Nanobody variants against ribosomal protein L7Ae

The target was ribosomal protein L7Ae/L30e/S12e/Gadd45 from Thermoanaerobacteraceae.

Target sequence: MSGIRSVRQYLGLGQRAGQVVSGDFVVRVKLRKKEAHLVIVAGDAAASTVRDIERLAKHASVPVVKFGTKMELGSALGRSPRAVVAVLNKPLADRILEILGGTKGE

Starting nanobody, numbered sequentially rather than by an antibody scheme: EVQLVESGGGLVQPGGSLTLSCAASGFTVSGRHMAWYRQAPGKKRELVAFIDYLGNTYYMDSVKGRFTISRDNAKNSVYLQMNSLRAEDTAVYYCAAWRNDGYGASWGQGTLVTVSS

Predicted complex (target, then binder):
């Protein structure tokens, strides 16, 4: 995988570097403290969880994206299924957002 | 059928302004992640600005404070207001709508912006 990394791989690297947190409670804490630069919500996350996270992210002016499933997000982080992930490092958020749109030939 | 049509590109002097428009059909922009990308000759396509489905915006550092992404639900359109343009902003600008399943995007054909005296 020379020169290109998937979103899942960047999340895994971020987790190991302490630049990513996951789970409803801790993500809410990071949003309230304005420490998050991006929130990722699993496509199969419970509606009530999504609604609460969206409200906090809107208030904090932090972008929210839907990506993957709870199982896929958990697997990327070496964890059990995760409905919500927050990225705490701006350069990492930049890379994830750049890749999430997909690219021709990737 | 999903379509995105960019317009508003052209030749502008350094320090000038342009507004790019992206008209969408086949879906509504109000509930989508929308973005502008650009590709300069010989360079990789890069993200410029992003607006999530909630209206939160995000900018790459090179354009923050100069460019503004916005959405007009009534016209089903997305805009990029570009101010204080510089030679390095010269590129083909693409509008993109991210898929709701989180994988990939629909792309427009692009509009050329040339910043030159």
């Amino acid at each position: 995988m020379s020169g290109i990394r998937s979103v899942r791989q960047y999340l895994g690297l971020g987790q190991r570097a302490g630049q990513v947190v996951s789970g409803d409670f801790v993500v809410r804490v990071k949003l309230r403290k304005k420490e998050a630069h991006l929130v990722i919500v699993a496509g199969d996350a419970a509606a009530s969880t999504v609604r609460d996270i969206e409200r906090l992210a809107k208030h904090a002016s932090v972008p929210v994206v839907k990506f993957g499933t709870k199982m896929e997000l958990g697997s990327a982080l070496g964890r059990s299924p995760r409905a919500v992930v927050a990225v705490l490092n701006k350069p990492l958020a930049d890379r994830i957002l750049e890749i999430l749109g997909g690219t021709k030939g990737e | 059928e999903v379509q995105l049509v960019e317009s508003g590109g052209g030749l502008v002097q350094p320090g000038g302004s342009l507004t790019l428009s992206c008209a969408a059909s086949g879906f509504t922009v109000s509930g989508r992640h929308m973005a502008w990308y650009r590709q300069a000759p010989g360079k990789k396509r890069e993200l410029v600005a992003f607006i999530d489905y909630l209206g939160n915006t995000y900018y790459m550092d090179s354009v923050k404070g100069r460019f503004t992404i916005s959405r007009d639900n009534a016209k089903n359109s997305v805009y990029l207001q570009m101010n204080s343009l510089r030679a390095e902003d010269t590129a083909v600008y693409y509008c993109a709508a991210w898929r709701n399943d989180g994988y990939g995007a629909s792309w427009g054909q692009g509009t050329l912006v040339t910043v030159s005296s």

All structures and binding outcomes described here were computed, and none was measured experimentally.

The first variant combined Asp52Glu and Gly55Ala in the nanobody's CDR2. Asp52 had hydrogen-bonded to the backbone of target Val64, while Gly55 grazed target Lys58. The variant ranked far lower than the start and was set aside. It could not be placed reliably on the target, so contacts offered no explanation, although a longer acid or a stiffer turn may have disturbed the loop's fit.

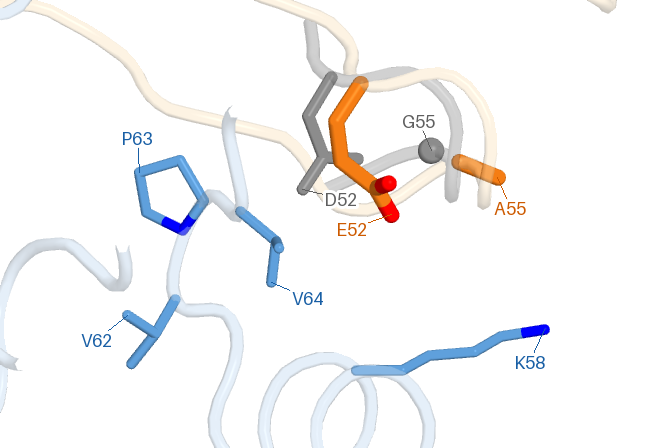
Asp52Glu and Gly55Ala, with old side chains in gray, new ones in orange, and target Lys58, Val62, Pro63 and Val64 in blue. Only one of the repeated predictions is pictured each time, with dashes for its possible hydrogen bonds; some don't hold up in repeat predictions, and the text doesn't count them.

Gly102Arg replaced a CDR3 glycine in faint contact with target Lys66, Phe67 and Leu100. The mutation was expected to help greatly, and this variant became the current lead. The arginine found no stable partner, but nanobody Trp98 and Trp107 gained hydrogen bonds to the backbone of target Leu100 and Gly101, respectively, while Trp98 left target Val65 and Leu97. The benefit may therefore have been indirect, arising from a change in loop shape.

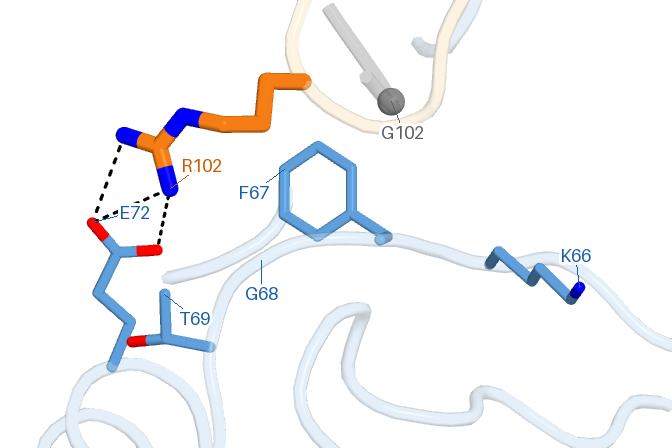
Gly102Arg beside target Lys66, Phe67, Gly68, Thr69 and Glu72.

In CDR2, Tyr58Asp replaced a tyrosine that lay against target His37, Pro63, Lys90, Ala93, Asp94 and Leu97 and hydrogen-bonded to Lys90 and Asp94. This variant ranked far below the current lead. The aspartate formed a salt bridge with target Lys90, but nanobody Asp61 lost its own bridge to that lysine. The new charge also sat near target Asp94, so repulsion probably compounded the loss of the hydrogen bond there.

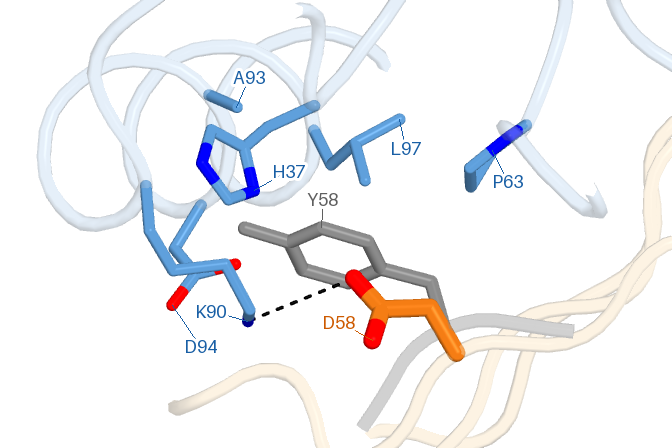
Tyr58Asp among target His37, Pro63, Lys90, Asp94 and Leu97.

Tyr59Asp in CDR2 was paired with Arg102Ser in CDR3. The backbone of Tyr59 had hydrogen-bonded to target Lys90, whereas Arg102 had no persistent contact. Together the mutations were expected to hurt, and neither was kept. Neither new residue engaged the target steadily, and nanobody Tyr58 lost its bond to the backbone of target Asp94. Disturbance of either loop could have been responsible.

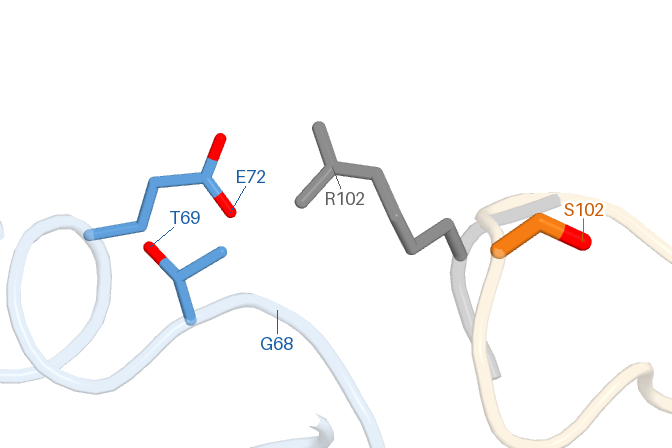
Arg102Ser near target Gly68, Thr69 and Glu72.

Another pair comprised Tyr58Leu, at the tyrosine bonded to target Lys90 and Asp94, and Ala105Ser, at a CDR3 alanine joined backbone to backbone with target Gly101. It ranked far lower than the current lead. Leucine still touched target Pro63, Lys90 and Leu97, and serine still touched Gly101, but both positions lost their hydrogen bonds. Packing alone seemed insufficient, although the two effects could not be separated.

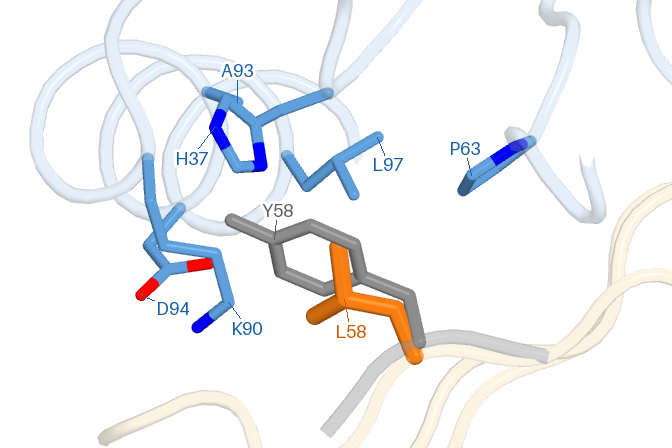
Tyr58Leu with target Pro63, Lys90, Asp94 and Leu97.

Val29Ile changed a CDR1 residue with no lasting target contact, and Trp98Leu changed the CDR3 tryptophan resting against target Leu100 and Gly101. The combination ranked higher and became the current lead. Ile29 made no steady contact, and Leu98 retained only the packing against Leu100. However, nanobody Asp101 gained backbone hydrogen bonds with target Lys66 and Gly68, and nanobody Tyr103 bonded to the backbone of target Val7. A smaller residue at position 98 may have let CDR3 settle against the target, though neither mutation was tested alone.

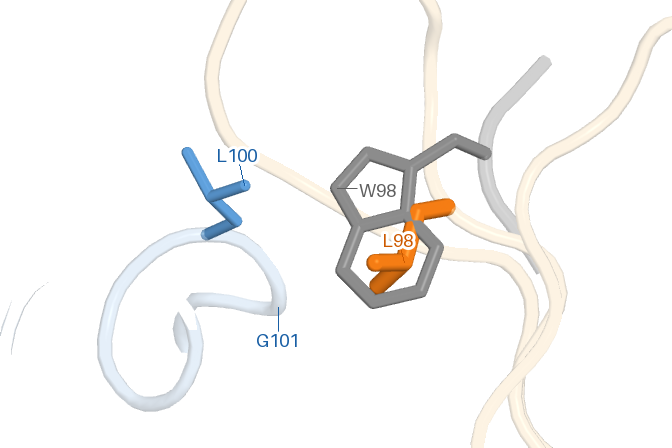
Trp98Leu beside target Leu100 and Gly101.

Leu54Val shortened a CDR2 residue that leaned on target Glu54 and bonded through its backbone to target Lys58. The change was expected to hurt and was not retained. Valine preserved the backbone bond but lost the packing, probably because it could not reach as far toward this target helix.

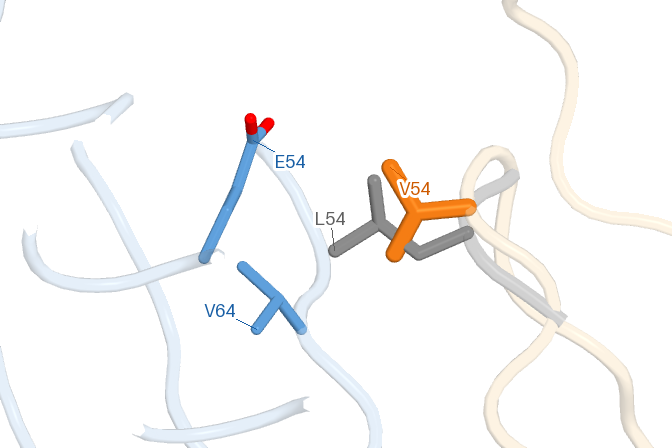
Leu54Val with target Glu54 and Val64.

At the neighboring position, Tyr53Trp enlarged a ring that hydrogen-bonded to target Glu54 and lay against Glu54, Val64 and Lys66. The variant ranked lower than the current lead. Tryptophan kept the contacts with Glu54 and Val64 but not Lys66, and nanobody Asp52 came away from target Pro63. The bulkier ring appeared to fit less well beside the target strand.

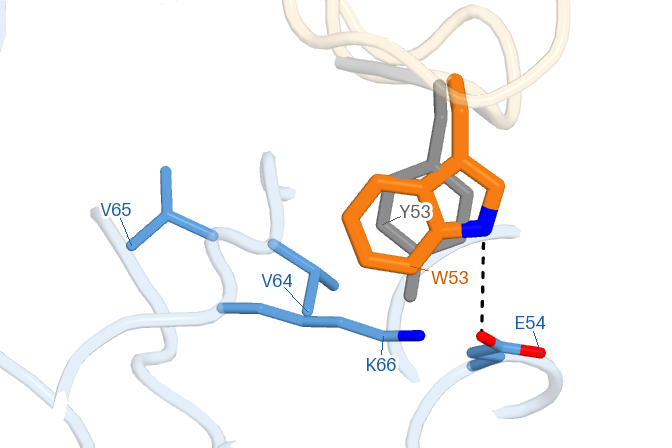
Tyr53Trp near target Glu54, Val64, Val65 and Lys66.

Thr57Leu in CDR2 and Arg102Trp in CDR3 were introduced together. The threonine had only brushed target Ser61 and Pro63, and the arginine target Phe67. The pair was expected to hurt, leaving the current lead unchanged. Leu57 remained peripheral, while Trp102 reached target Ile4 and nanobody Tyr103 shifted from target Val7 and Phe67 to target Gly102. This rearrangement may have cost more than it gained, although a contribution from Leu57 could not be excluded.

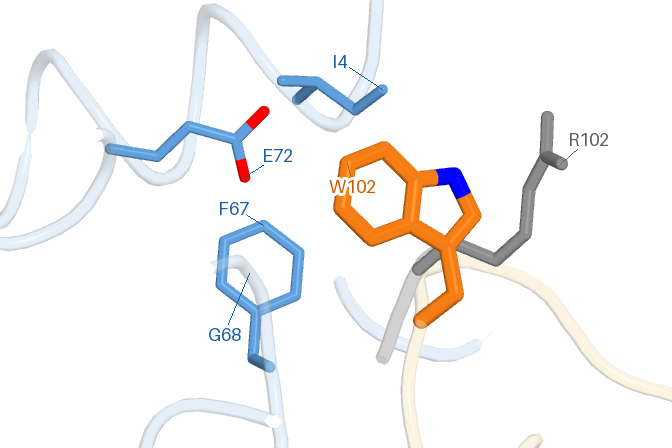
Arg102Trp with target Ile4, Phe67, Gly68 and Glu72.

Asn56Asp altered a CDR2 amide that nestled against target Lys58, Ser61, Val62 and Pro63 and hydrogen-bonded to the Val62 backbone. The result ranked far below the current lead. Aspartate made a salt bridge with target Lys58 but gave up the other partners. Unlike asparagine, a charged aspartate side chain cannot donate a hydrogen bond, which plausibly explained its withdrawal from this target loop.

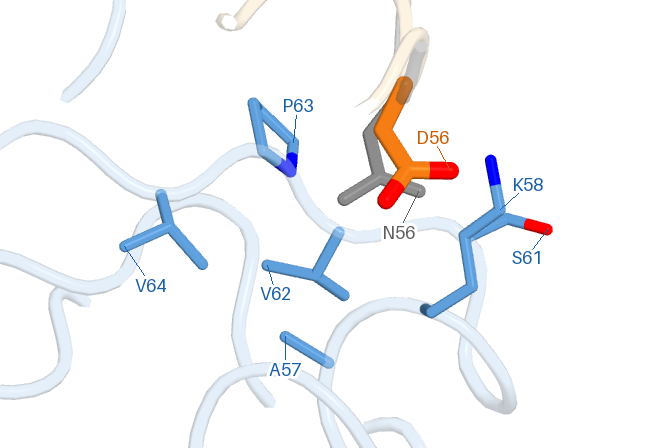
Asn56Asp beside target Lys58, Ser61, Val62 and Pro63.

Gly55His and Asn56Leu changed both the glycine near target Lys58 and the asparagine bonded to target Val62. They were expected to hurt considerably and were dropped. His55 had no stable partner, and Leu56 touched target Lys58, Val62 and Pro63 without the hydrogen bond. Nanobody Leu54 also lost its backbone bond to target Lys58. The missing amide, a distorted turn or both could have accounted for the result.

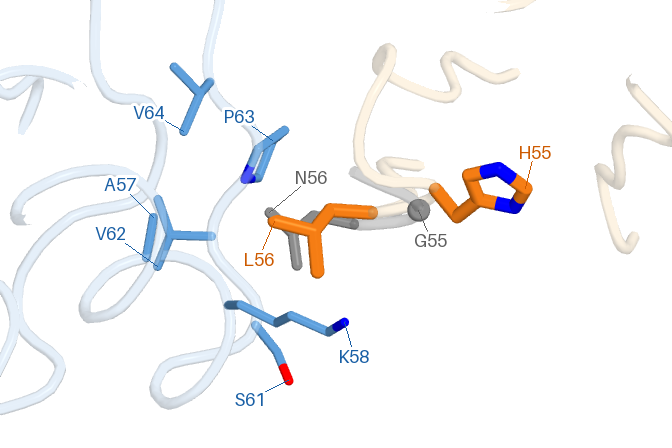
Asn56Leu and Gly55His near target Lys58, Ser61, Val62 and Pro63.

Asn56Tyr put an aromatic ring in place of the same amide, next to target Ser61, Val62 and Pro63. It ranked far lower than the current lead. No dependable binding arrangement emerged, so the cause remained uncertain, but the three replacements together suggested a need for asparagine's compact, neutral hydrogen-bonding group.

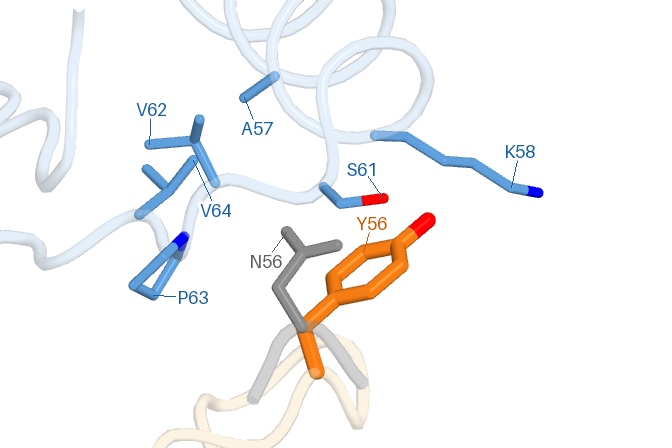
Asn56Tyr with target Lys58, Ser61, Val62 and Pro63.

In CDR1, His33Asn replaced a histidine that touched target Val65 and bonded to the backbone of target Lys66. This mutation was expected to help and was carried into the current lead. Asparagine bonded instead to the backbone of target Val64, on the same strand. The smaller side chain may have met that strand with better geometry.

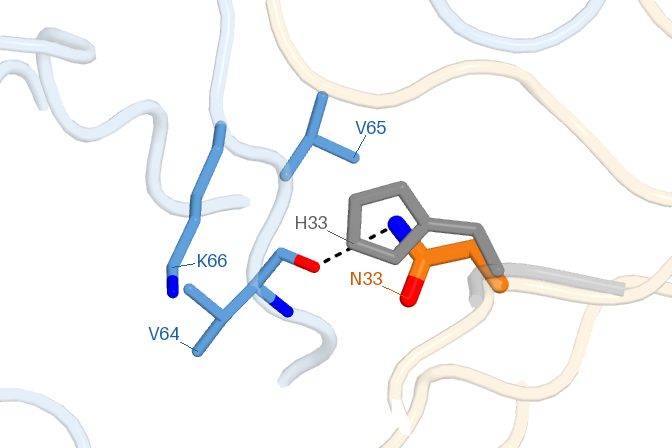
His33Asn alongside target Val64, Val65 and Lys66.

Tyr58Lys was combined with Gly104Ala. The tyrosine still occupied the patch around target Lys90, Asp94 and Leu97, and the CDR3 glycine shared a backbone hydrogen bond with target Leu100. The variant ranked far lower and was discarded. Lysine formed a salt bridge with target Asp94 but approached the like charge of Lys90. Ala104 lost the backbone bond, and nanobody Tyr103 left target Val7. Both repulsion and displacement of CDR3 were plausible causes.

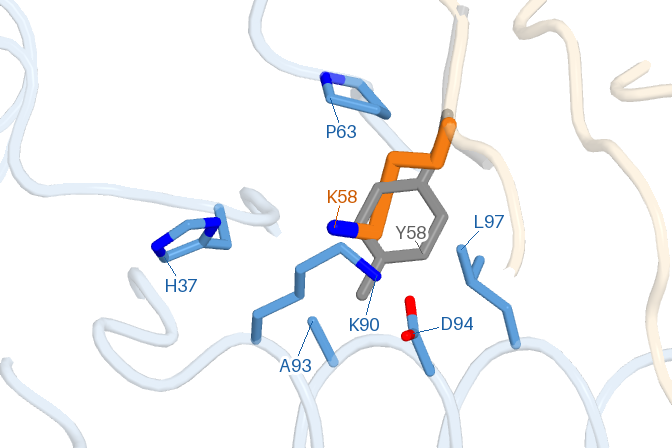
Tyr58Lys among target Pro63, Lys90, Asp94 and Leu97.

Asp52Gly removed the CDR2 side chain that touched target Pro63 and bonded to the Val64 backbone. Relative to the current lead, it was expected to hurt. Glycine made no lasting contact, nanobody Tyr53 lost its packing against target Lys66, and nanobody Leu54 lost its bond to target Lys58. The aspartate thus seemed to position its neighbors as well as to engage the strand.

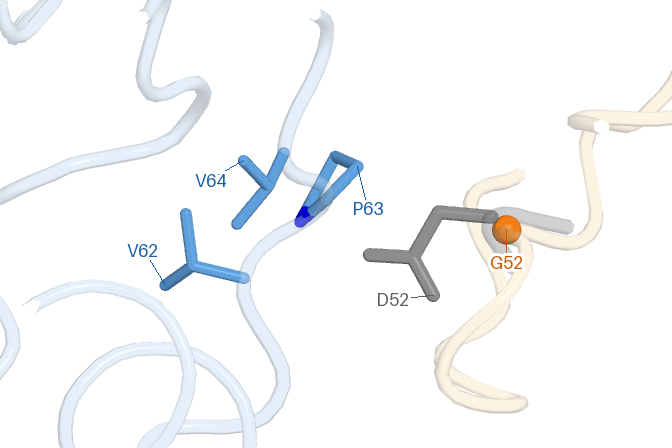
Asp52Gly beside target Val62, Pro63 and Val64.

Leu98His exchanged the CDR3 leucine resting on target Leu100 for a polar ring. The ranking was essentially unchanged, and leucine was kept. Histidine touched target Leu100 and Gly101, and nanobody Trp107 regained its bond to the Gly101 backbone. The site apparently accepted medium-sized side chains of differing polarity.

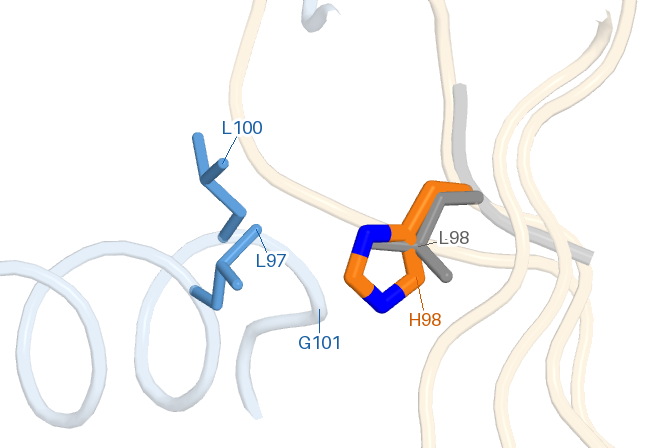
Leu98His near target Leu97, Leu100 and Gly101.

Tyr58Asn substituted a small amide for the ring that spanned target His37, Pro63 and the helix bearing Asp94. The variant ranked about level with the current lead, which stayed in place. Asparagine kept only a hydrogen bond to target Asp94 and packing against Leu97. Set beside the aspartate, leucine and lysine variants, this suggested that an uncharged hydrogen-bond donor mattered more than the ring, although the leucine and lysine variants each carried a second mutation.

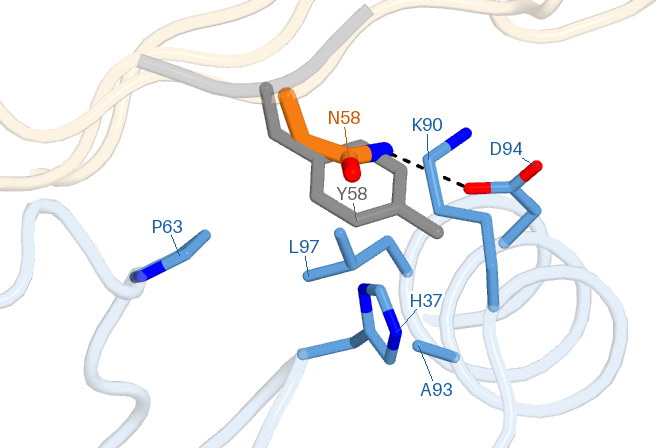
Tyr58Asn with target His37, Pro63, Lys90, Asp94 and Leu97.

Phe50Ile replaced a CDR2 ring lying across target Pro63, Val65 and Leu97. It was expected to make little difference, and phenylalanine was retained. Isoleucine touched only Leu97, while nanobody Leu54 regained contact with target Val64. A smaller hydrophobic residue seemed sufficient here.

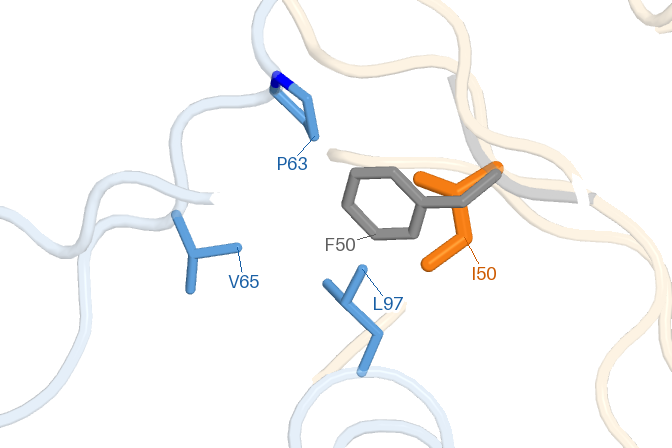
Phe50Ile beside target Pro63, Val65 and Leu97.

The best design overall carried Val29Ile, His33Asn, Trp98Leu and Gly102Arg. It ranked far higher than the start, and its interface was predicted with confidence.

Final sequence: EVQLVESGGGLVQPGGSLTLSCAASGFTISGRNMAWYRQAPGKKRELVAFIDYLGNTYYMDSVKGRFTISRDNAKNSVYLQMNSLRAEDTAVYYCAALRNDRYGASWGQGTLVTVSS

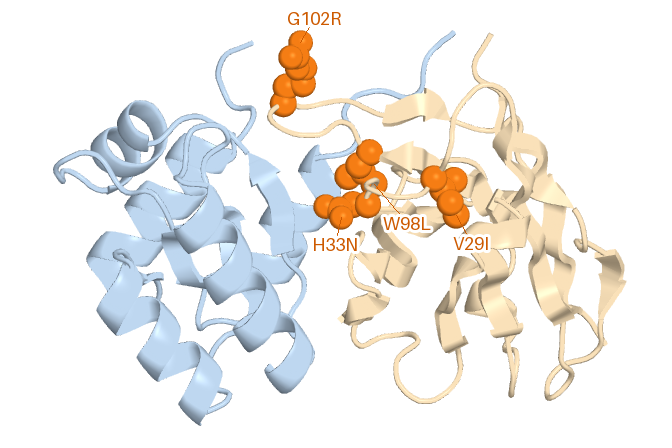
The final complex, with the target in pale blue, the nanobody in pale orange and side chains that differ from the start as orange spheres.

Overall, the predictions favored a nanobody that hydrogen-bonded to exposed target backbone. Short polar side chains served this role, with nanobody Asn33 and Asp52 meeting target Val64 and nanobody Asn56 meeting target Val62. Beside them, tyrosine was preferred to tryptophan at position 53, and leucine to valine at 54. Position 58 favored a neutral donor to target Asp94, either tyrosine or asparagine, while position 50 accepted either hydrophobic residue tried. Framework Tyr37, Leu47, Met60 and Asp61 also met the target helix running through Lys90 to Glu98, but were never varied.

In CDR3, the predictions favored arginine at 102, despite its lack of a steady partner, and accepted leucine or histidine at 98. The preferred loop kept nanobody Asp101, Tyr103, Gly104 and Ala105 bonded to target backbone. The changes to avoid, on these predictions, were replacing Asn56, lengthening or removing the Asp52 side chain, and placing a charge at 56 or 58, even where a salt bridge formed. They also argued for keeping nanobody Gly55 and Gly104, with less certainty because each was changed only alongside another residue.